# Side-chain changes in a minibinder against a sponge ribonuclease H1-like protein

An exposed β-strand poses two chemical problems for a binder: its backbone needs hydrogen-bond partners, and the mixed nonpolar and charged side chains around it need compatible neighbours. Here that site belongs to ribonuclease H1-like isoform X1 from Dysidea avara, and the binder is a 63-residue miniprotein. All structures and binding outcomes below are computational predictions, not measurements.

Target sequence: MAATRVVLVTGCIYKNYRRPAPLVDRMLVRLKGMTTTDTYWSGHSYRLMSSDKPNTVYCDGSCLRNGRSDAVAGIGVYWSLDSKYNISETLKLPSRPTNNMAELIAIIRAVQSAIEQGMSSVQVVTDSRYSVLSLNADLTSPKKIPNRELIAELQEICSHKDIKVSLMLVKGHDDCEGNKMADKLATDAAKRG

Starting binder sequence: MEPFYSEDGNLVVYSFEVNGRPVFVLDAEIVAKIKSPEEKREFVEFARERGFDVELVRRLLER

A model of the two together, with the target as the first chain:
């Protein structure tokens, strides 16, 4: 299907490459340039290599009565069933909350939580395509950009120097248990507001 | 940064340049469309190198 070739997501058009080789070469160059020991990720890299599984967090935003004057929103951040780091929080905002605001804030809070836990990398699972595409928003543009301040926060936290952030975009009705748990945390919080 | 395309040309993994740093995105809906056993194996390694959870990626490929 011709519509499946959306290649403008990065703001530039890549050539159609299918191999991952450039990443390996760049990692080798960085390791040699960073340490006198000449091991990949000296000190810190050892921990990353021995822990190939990234830290995964699920997040979701919920906005009841979205678009109405009495809208209420909540966020969910789900690490694991009994984690003290899980978040279920009603949003208290200076303006009327929206679903997109809740989705942006959920990712921001998830990455903040990862940083506070001292993680060097995190995979954030979200069902918000809006939020994922917001990472590519041009904030220098004179055009009106809804949620500009939240989008700036998202871009800042996702490019934070101390953590590598990756995003996985899922459908909200998928069989992803973690996304279902984050949705429950967010919806329960919105219902409390 | 180099995207990964499925056999039918869908853009499966891409990156944004955010404040000079790459942020990788994996679209799980499009991952489910990868059918070739050879491409599945290649994609698992590609995703691992980009910081994605291999066990989650394998589940998506099984759909």
């Amino acid at each position: 299907m011709a519509a499946t070739r959306v290649v403008l997501v990065t703001g530039c058009i890549y050539k159609n490459y299918r191999r991952p080789a450039p990443l390996v070469d760049r990692m080798l160059v960085r390791l040699k340039g960073m340490t006198t020991t000449d091991t990949y990720w000296s000190g810190h890299s050892y921990r990353l290599m021995s822990s190939d599984k990234p830290n995964t967090v699920y997040c979701d935003g919920s906005c009841l009565r979205n678009g109405r004057s009495d809208a209420v929103a909540g966020i969910g951040v789900y690490w694991s069933l009994d984690s003290k780091y899980n978040i279920s929080e009603t949003l208290k905002l200076p303006s009327r909350p929206t679903n997109n605001m809740a989705e942006l804030i959920a990712i921001i809070r998830a990455v903040q939580s990862a940083i506070e836990q001292g993680m060097s990398s995190v995979q954030v699972v979200t069902d918000s395509r809006y939020s994922v595409l917001s990472l590519n928003a041009d904030l220098t543009s004179p055009k009106k950009i809804p949620n500009r301040e939240l989008i700036a926060e998202l871009q800042e936290i996702c490019s934070h120097k101390d953590i590598k952030v990756s995003l996985m975009l899922v459908k909200g009705h998928d069989d992803c248990e973690g996304n279902k748990m984050a949705d429950k945390l967010a919806t329960d919080a919105a219902k409390r507001g | 940064m180099e995207p990964f395309y499925s056999e039918d040309g869908n853009l499966v993994v891409y990156s944004f340049e955010v404040n000079g740093r790459p942020v990788f995105v994996l679209d799980a809906e499009i991952v489910a469309k990868i059918k070739s056993p050879e491409e599945k194996r290649e994609f698992v390694e590609f995703a691992r190198e980009r910081g994605f959870d291999v066990e989650l990626v394998r589940r998506l490929l099984e759909r």

In the starting model, binder Phe24, Leu26 and Ala28 form backbone hydrogen bonds with the target strand carrying Leu167 and Leu169. Binder Phe16 and Val18 rest against target helices, while binder Phe52, Leu56 and Leu60 gather around target Met168. Each step mutates the running best, initially this design.

## Step 1: F4M, N10V and L26N

Together, F4M, N10V and L26N are predicted to impair binding severely. Binder Asn26 keeps leucine's backbone bonds to target Leu167 and Leu169 and its contact with Met168. As the pose shifts, binder Met4 reaches target Val29, while position 10 stays off the interface. These contacts do not explain the loss, although a polar amide may be costly in a place suited to leucine. The starting design remains the running best.

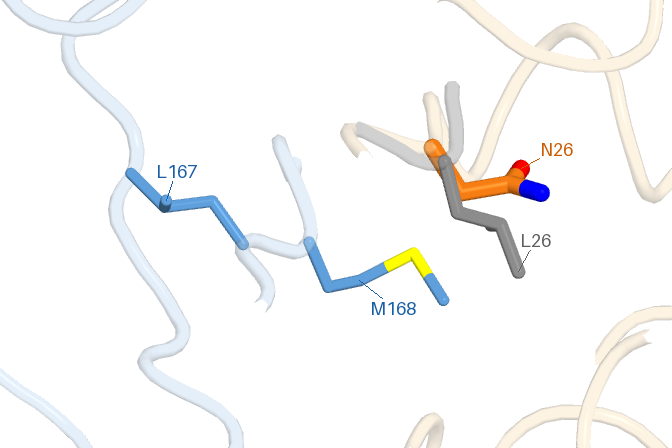
L26N near target Leu167 and Met168, with the old side chain in gray overlaid on the new pose, the new one in orange and target residues in blue. Throughout, dashed lines are the polar contacts of just the one model drawn; the text follows the consensus of the predictions, so the two can differ.

## Step 2: V13M, F24Y and E42R

The variant with V13M, F24Y and E42R is expected to be a stronger binder. Tyr24, in the binder's third strand, preserves the backbone bond to target Leu167 and adds packing against Lys164. A hydroxyl-bearing ring plausibly suits lysine's long, charge-tipped chain. Binder positions 13 and 42 make no lasting target contact before or after, but the pose moves, so tyrosine cannot take sole credit. All three mutations are carried forward.

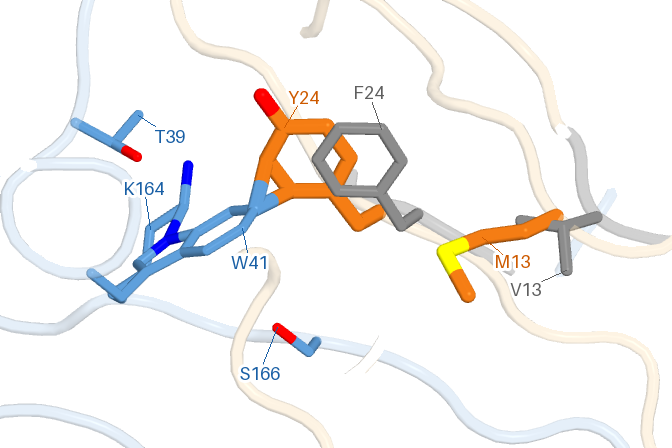
F24Y and V13M, with target Thr39, Trp41, Lys164 and Ser166.

## Step 3: E45D

E45D is predicted to be tolerated, with no clear gain. Neither acid engages the target from this position in the binder's second helix. A new hydrogen bond from the backbone of binder Glu49 to target Lys164 brings no evident benefit, and the mutation is not kept.

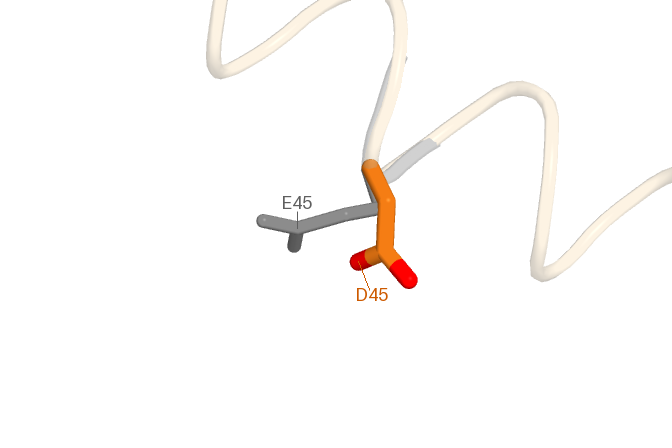
E45D, with the old binder overlaid on the new pose and no target residue near enough to draw.

## Step 4: E7R, E55D and L56Q

The predicted effect of E7R, E55D and L56Q is neutral. In the binder's third helix, Asp55 retains glutamate's salt bridge to target Lys53. Binder Gln56 lies against target Met168 as leucine does and adds a hydrogen bond to Gln123. Binder Asp53 also pairs with target Lys53, while position 7 remains out of contact. The new polar bonds may only repay the cost of displacing water. The running best is unchanged.

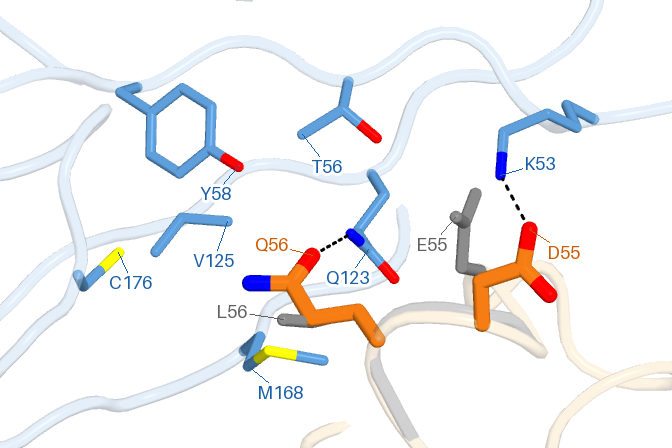
L56Q and E55D among target residues including Lys53, Gln123 and Met168.

## Step 5: Y24R

Y24R underperforms in silico and is set aside. The backbone bond to target Leu167 survives, but a ring resting on target Lys164 gives way to a positive charge beside it. The shifted binder gains a salt bridge to target Arg129 while losing its Ser166 hydrogen bond, its Lys53 salt bridge and some packing on Leu167. This single mutation suggests that the aromatic side chain helps seat the strand.

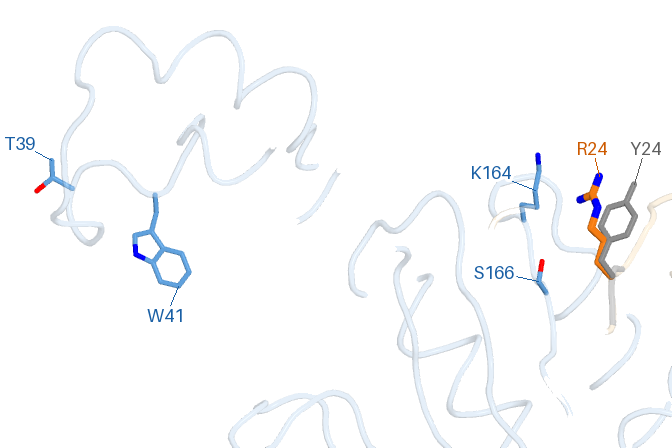
Y24R beside target Thr39, Trp41, Lys164 and Ser166.

## Step 6: V18L, G51V and D53R

Combining V18L, G51V and D53R is predicted to be highly damaging. The variant cannot be placed reliably, so its contacts are unknown. In the running best, which is retained, binder Val18 fits against target Leu135, Gln155 and Ser159, and binder Asp53 lies against target Lys53 and Pro54. Crowding at binder position 18, loss of the flexible loop residue Gly51 and charge reversal near a lysine are all possible causes.

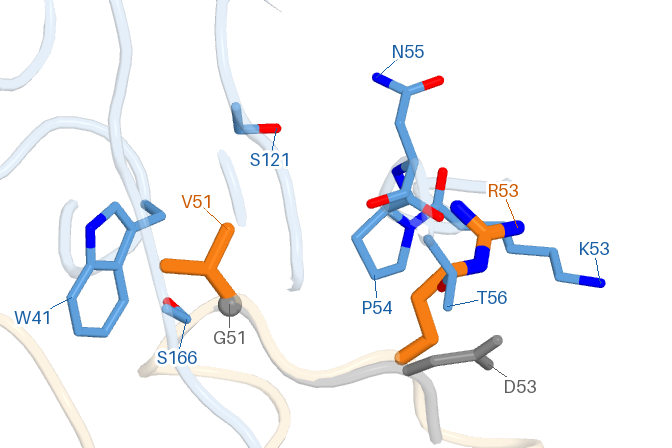
D53R and G51V overlaid on the earlier pose, with target residues including Lys53, Pro54 and Ser166.

## Step 7: Y24R, R50N and V57L

With Y24R, R50N and V57L, the design is expected to be a weaker binder and is not adopted. Binder Arg24 now forms a salt bridge with target Asp38, so lost ring packing fits both arginine variants better than charge repulsion alone. Binder Asn50 also lacks the earlier backbone bond to target Ser166. Binder Leu57 settles more closely on target Met168 than valine does, but binder Leu60 leaves it.

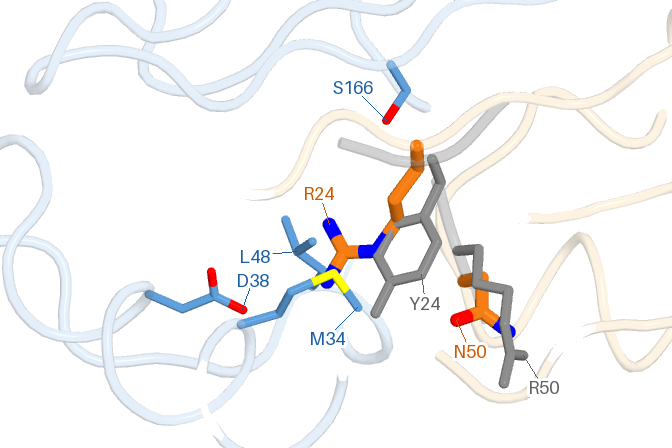
Y24R and R50N, with target Met34, Asp38, Leu48 and Ser166.

## Step 8: P22Q, G51W and D53Y

For P22Q, G51W and D53Y, the predicted effect is strongly negative. Binder Trp51 leans on target Lys164, and binder Tyr24 loses that contact. Binder Tyr53 keeps the backbone bond to target Gln123, while position 22 only grazes the target in either form. Two bulky rings may distort the binder loop despite finding surfaces to touch. None of the mutations is kept.

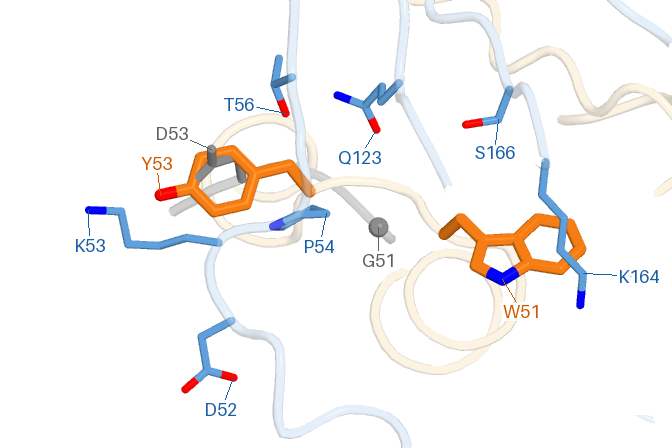
D53Y and G51W near target residues including Lys53, Pro54, Gln123 and Lys164.

## Step 9: F16T, R50L and F52N

The set F16T, R50L and F52N underperforms by a wide margin in silico. Binder Thr16 trades packing across target Val132, Leu133, Leu135 and Asn136 for a hydrogen bond to Asn136. Binder Asn52 still meets target Gln123 but no longer covers Ser166, Leu167 or Met168, and binder Leu50 loses the backbone bond to target Ser166. Small polar groups probably cannot replace the surface that the rings bury. The running best stands.

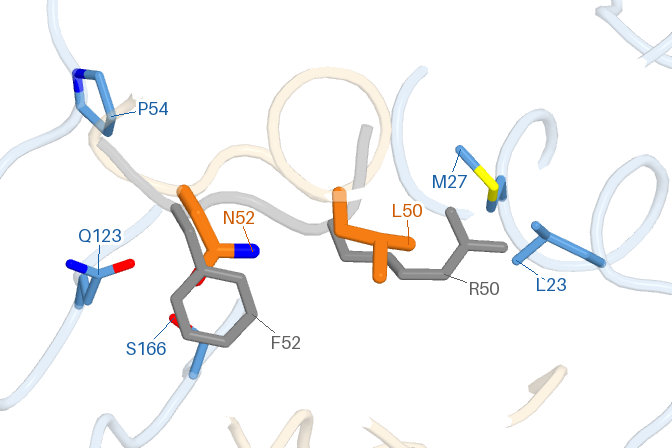
F52N and R50L, with target residues including Pro54, Gln123 and Ser166.

## Step 10: V18Q, L26D and F52S

A much weaker binder is expected from V18Q, L26D and F52S, which are discarded. Binder Gln18 hydrogen-bonds to the backbone of target Leu135, and binder Asp26 to target Gln123 while keeping the strand pairing. However, binder Ser52 only skims the target, and binder Phe16 slips off target Val132 and Leu133. Again, added hydrogen bonds appear to be poor compensation for nonpolar packing.

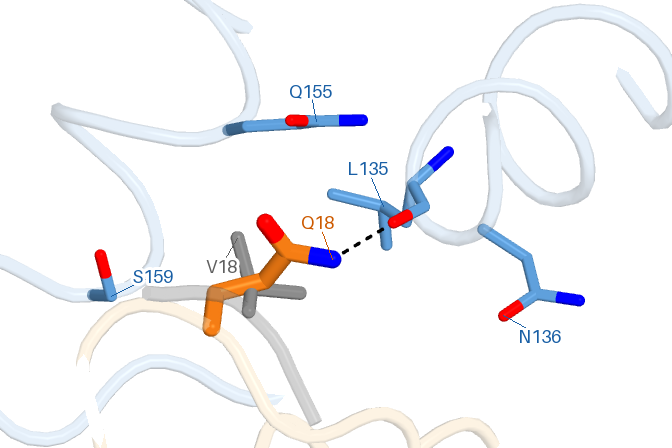
V18Q beside target Leu135, Asn136, Gln155 and Ser159.

## Step 11: F16L, E49R and F52W

F16L, E49R and F52W are predicted to impair binding and are not retained. Binder Leu16 reaches target Leu135 and Asn136 but misses Val132 and Leu133. Binder Trp52 covers the same residues as phenylalanine, and position 49 stays unengaged, though binder Arg50 loses its bond to target Ser166. Preserving nonpolar character may explain why the loss is milder than in step 9.

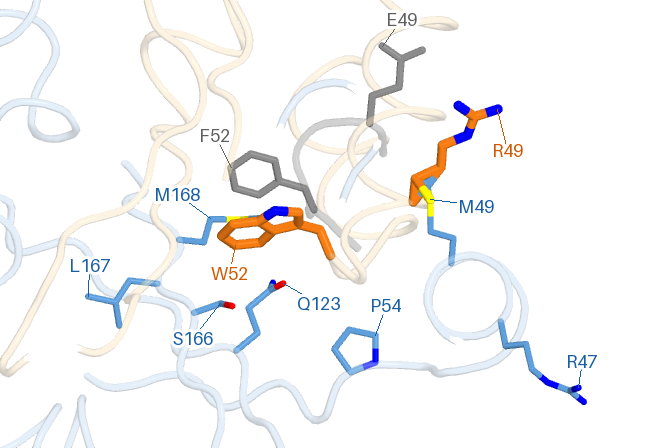
F52W and E49R, with target residues including Gln123, Ser166, Leu167 and Met168.

## Step 12: A28V, E45R and L60A

The combination of A28V, E45R and L60A is predicted to be tolerated, leaving the running best in place. Binder Val28 keeps the backbone bond to target Leu169 and extends its packing from Val170 to Met168 and Leu169. Binder Ala60 gives up leucine's contact with target Met168, and position 45 remains free. The gain and loss may cancel, or both may be minor.

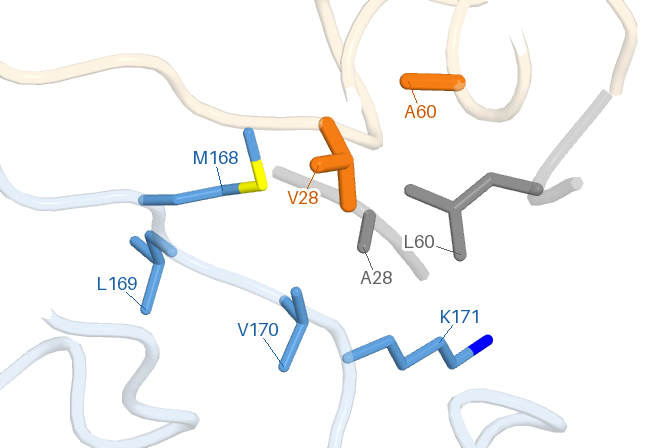
A28V and L60A along target Met168, Leu169, Val170 and Lys171.

## Step 13: N19M, G51S and E55F

N19M, G51S and E55F have a negative predicted effect and are dropped. In a binder loop, Met19 exchanges asparagine's hydrogen bond to target Ser159 for contact with Glu156. Binder Phe55 loses the salt bridge to target Lys53, while binder Ser51 remains peripheral. Binder Phe16 and Phe52 also lose touch with target Leu133 and Met168, respectively, so the cost may be partly indirect.

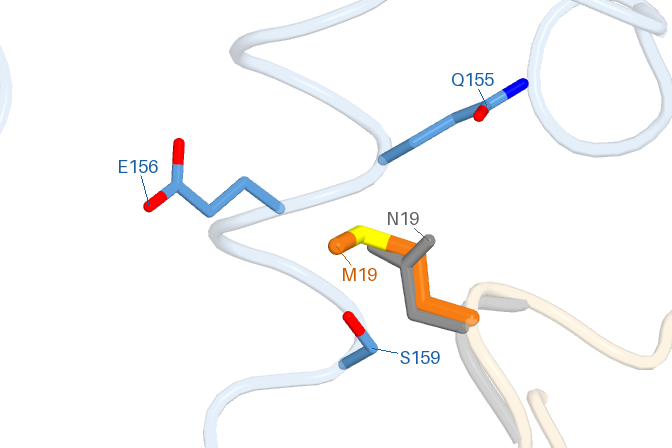
N19M near target Gln155, Glu156 and Ser159.

## Step 14: E55R

On its own, E55R performs about as well as the running best in silico and is not carried forward. It replaces the salt bridge to target Lys53 with two neighbouring positive charges. That bridge therefore seems to contribute little, perhaps because water screens these flexible side chains, and its loss is unlikely to explain step 13.

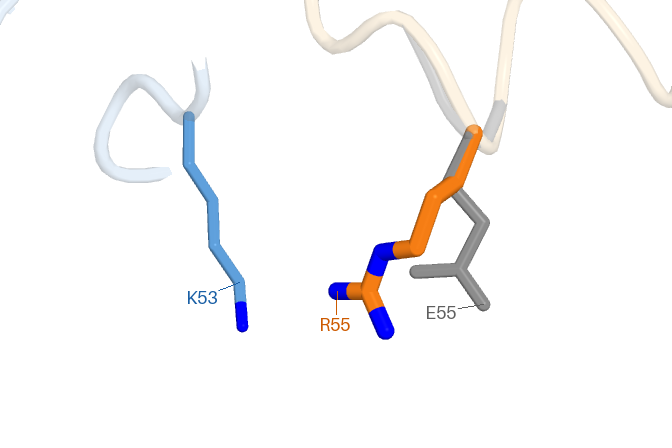
E55R beside target Lys53, with the old binder overlaid on the new pose.

## Step 15: R48L

R48L is predicted to be damaging, so arginine stays. Arg48, in the binder's second helix, has no persistent target partner, and leucine merely brushes target Met49. The pose shifts, but the contacts offer no clear explanation.

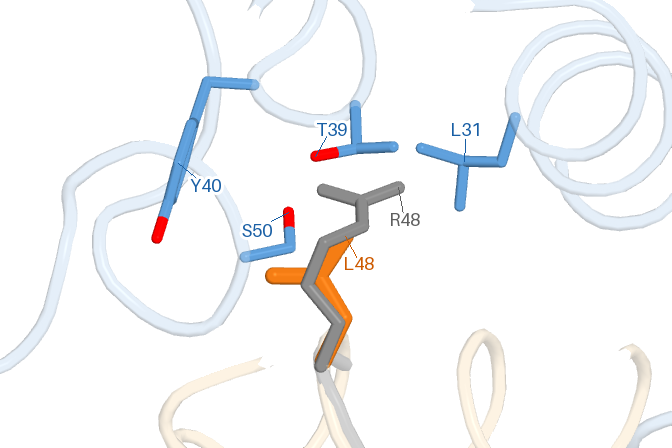
R48L, with target Leu31, Thr39, Tyr40 and Ser50.

## Step 16: P3V

P3V is predicted to improve binding and joins the running best. Val3, in the binder's first strand, rests on target Thr4, whereas proline makes no stable contact. In the adjusted pose, binder Phe46 meets target Val9, although binder Arg21 loses its hydrogen bond to the backbone of target Ser159. Valine favors strand geometry and restores a backbone NH, which may help this end of the binder lie along the target's N-terminal strand.

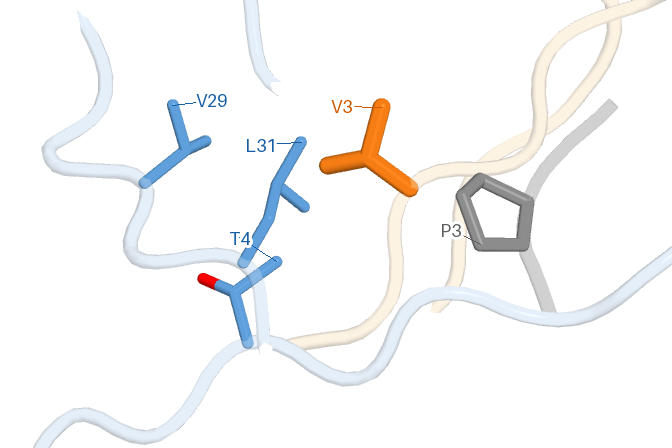
P3V, with target Thr4, Val29 and Leu31.

## Step 17: N10E, R48K and L60M

N10E, R48K and L60M leave predicted binding essentially unchanged and are not kept. Binder Met60 preserves leucine's contact with target Met168, and position 10 again has no partner. Binder Lys48 makes only glancing contact with target Met49 and Ser50. Compared with R48L, this hints that a positive or polar side chain suits position 48.

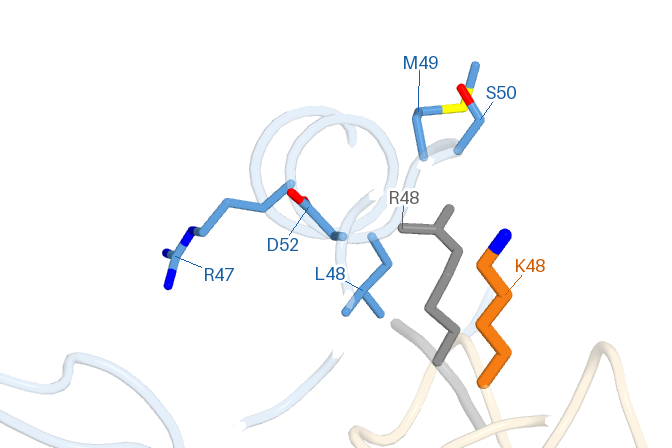
R48K near target Arg47, Leu48, Met49, Ser50 and Asp52.

## Step 18: M1Q, Y5H and D53I

M1Q, Y5H and D53I are predicted to impair binding greatly and are rejected. Binder Gln1 loses the backbone pairing with target Arg5, and binder His5 loses tyrosine's faint contacts. Binder Ile53 touches target Asn55 and Gln123 but lacks aspartate's backbone bond to the latter. Binder Val23 and Phe46 also shed packing, suggesting a broad unseating that cannot be assigned to one mutation.

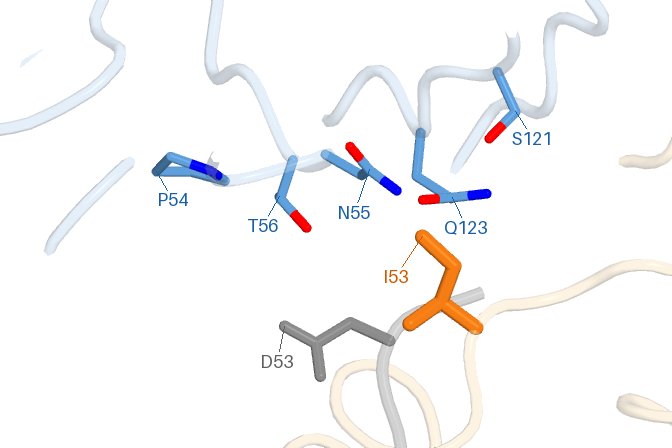
D53I among target Pro54, Asn55, Thr56, Ser121 and Gln123.

## The design with P3V, V13M, F24Y and E42R

The best design overall combines the mutations of steps 2 and 16 and is expected to be a much stronger binder than the starting design. Its interface is modelled with confidence.

Final binder sequence: MEVFYSEDGNLVMYSFEVNGRPVYVLDAEIVAKIKSPEEKRRFVEFARERGFDVELVRRLLER

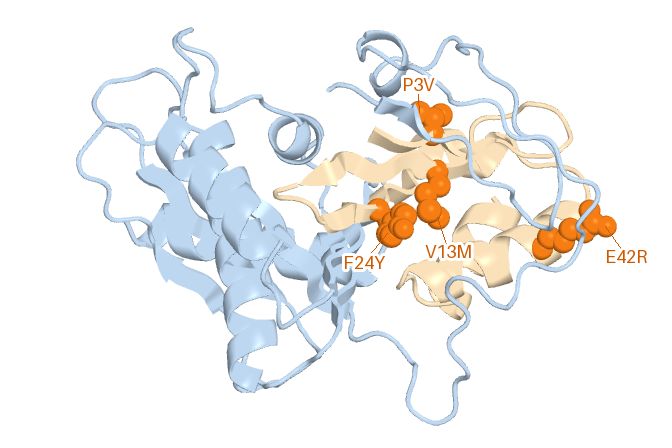
The final complex, with the target in pale blue, the binder in pale orange and side chains that differ from the start as orange spheres.

## What the predictions favor

The predictions favor a binder whose residues 24, 26 and 28 pair through their backbones with target Leu167 and Leu169, flanked by nonpolar packing. Binder Phe16 and Val18 cover the target helices around Leu135, and binder Phe52 covers target Ser166 through Met168. Tyrosine is preferred at binder position 24, beside target Lys164, and valine over proline at position 3, beside target Thr4. Binder positions 45, 55, 56 and 60 appear more permissive, and the salt bridge to target Lys53 seems dispensable.

Single mutations argue against arginine at binder position 24 and leucine at 48. With less certainty, because the mutations come in groups, the predictions disfavor shrinking the rings at 16 and 52, placing polar groups at 18 and 26, and replacing the binder's Gly51 or Asp53 with larger residues. New hydrogen bonds and salt bridges bring no predicted gain here when they come at the expense of existing packing.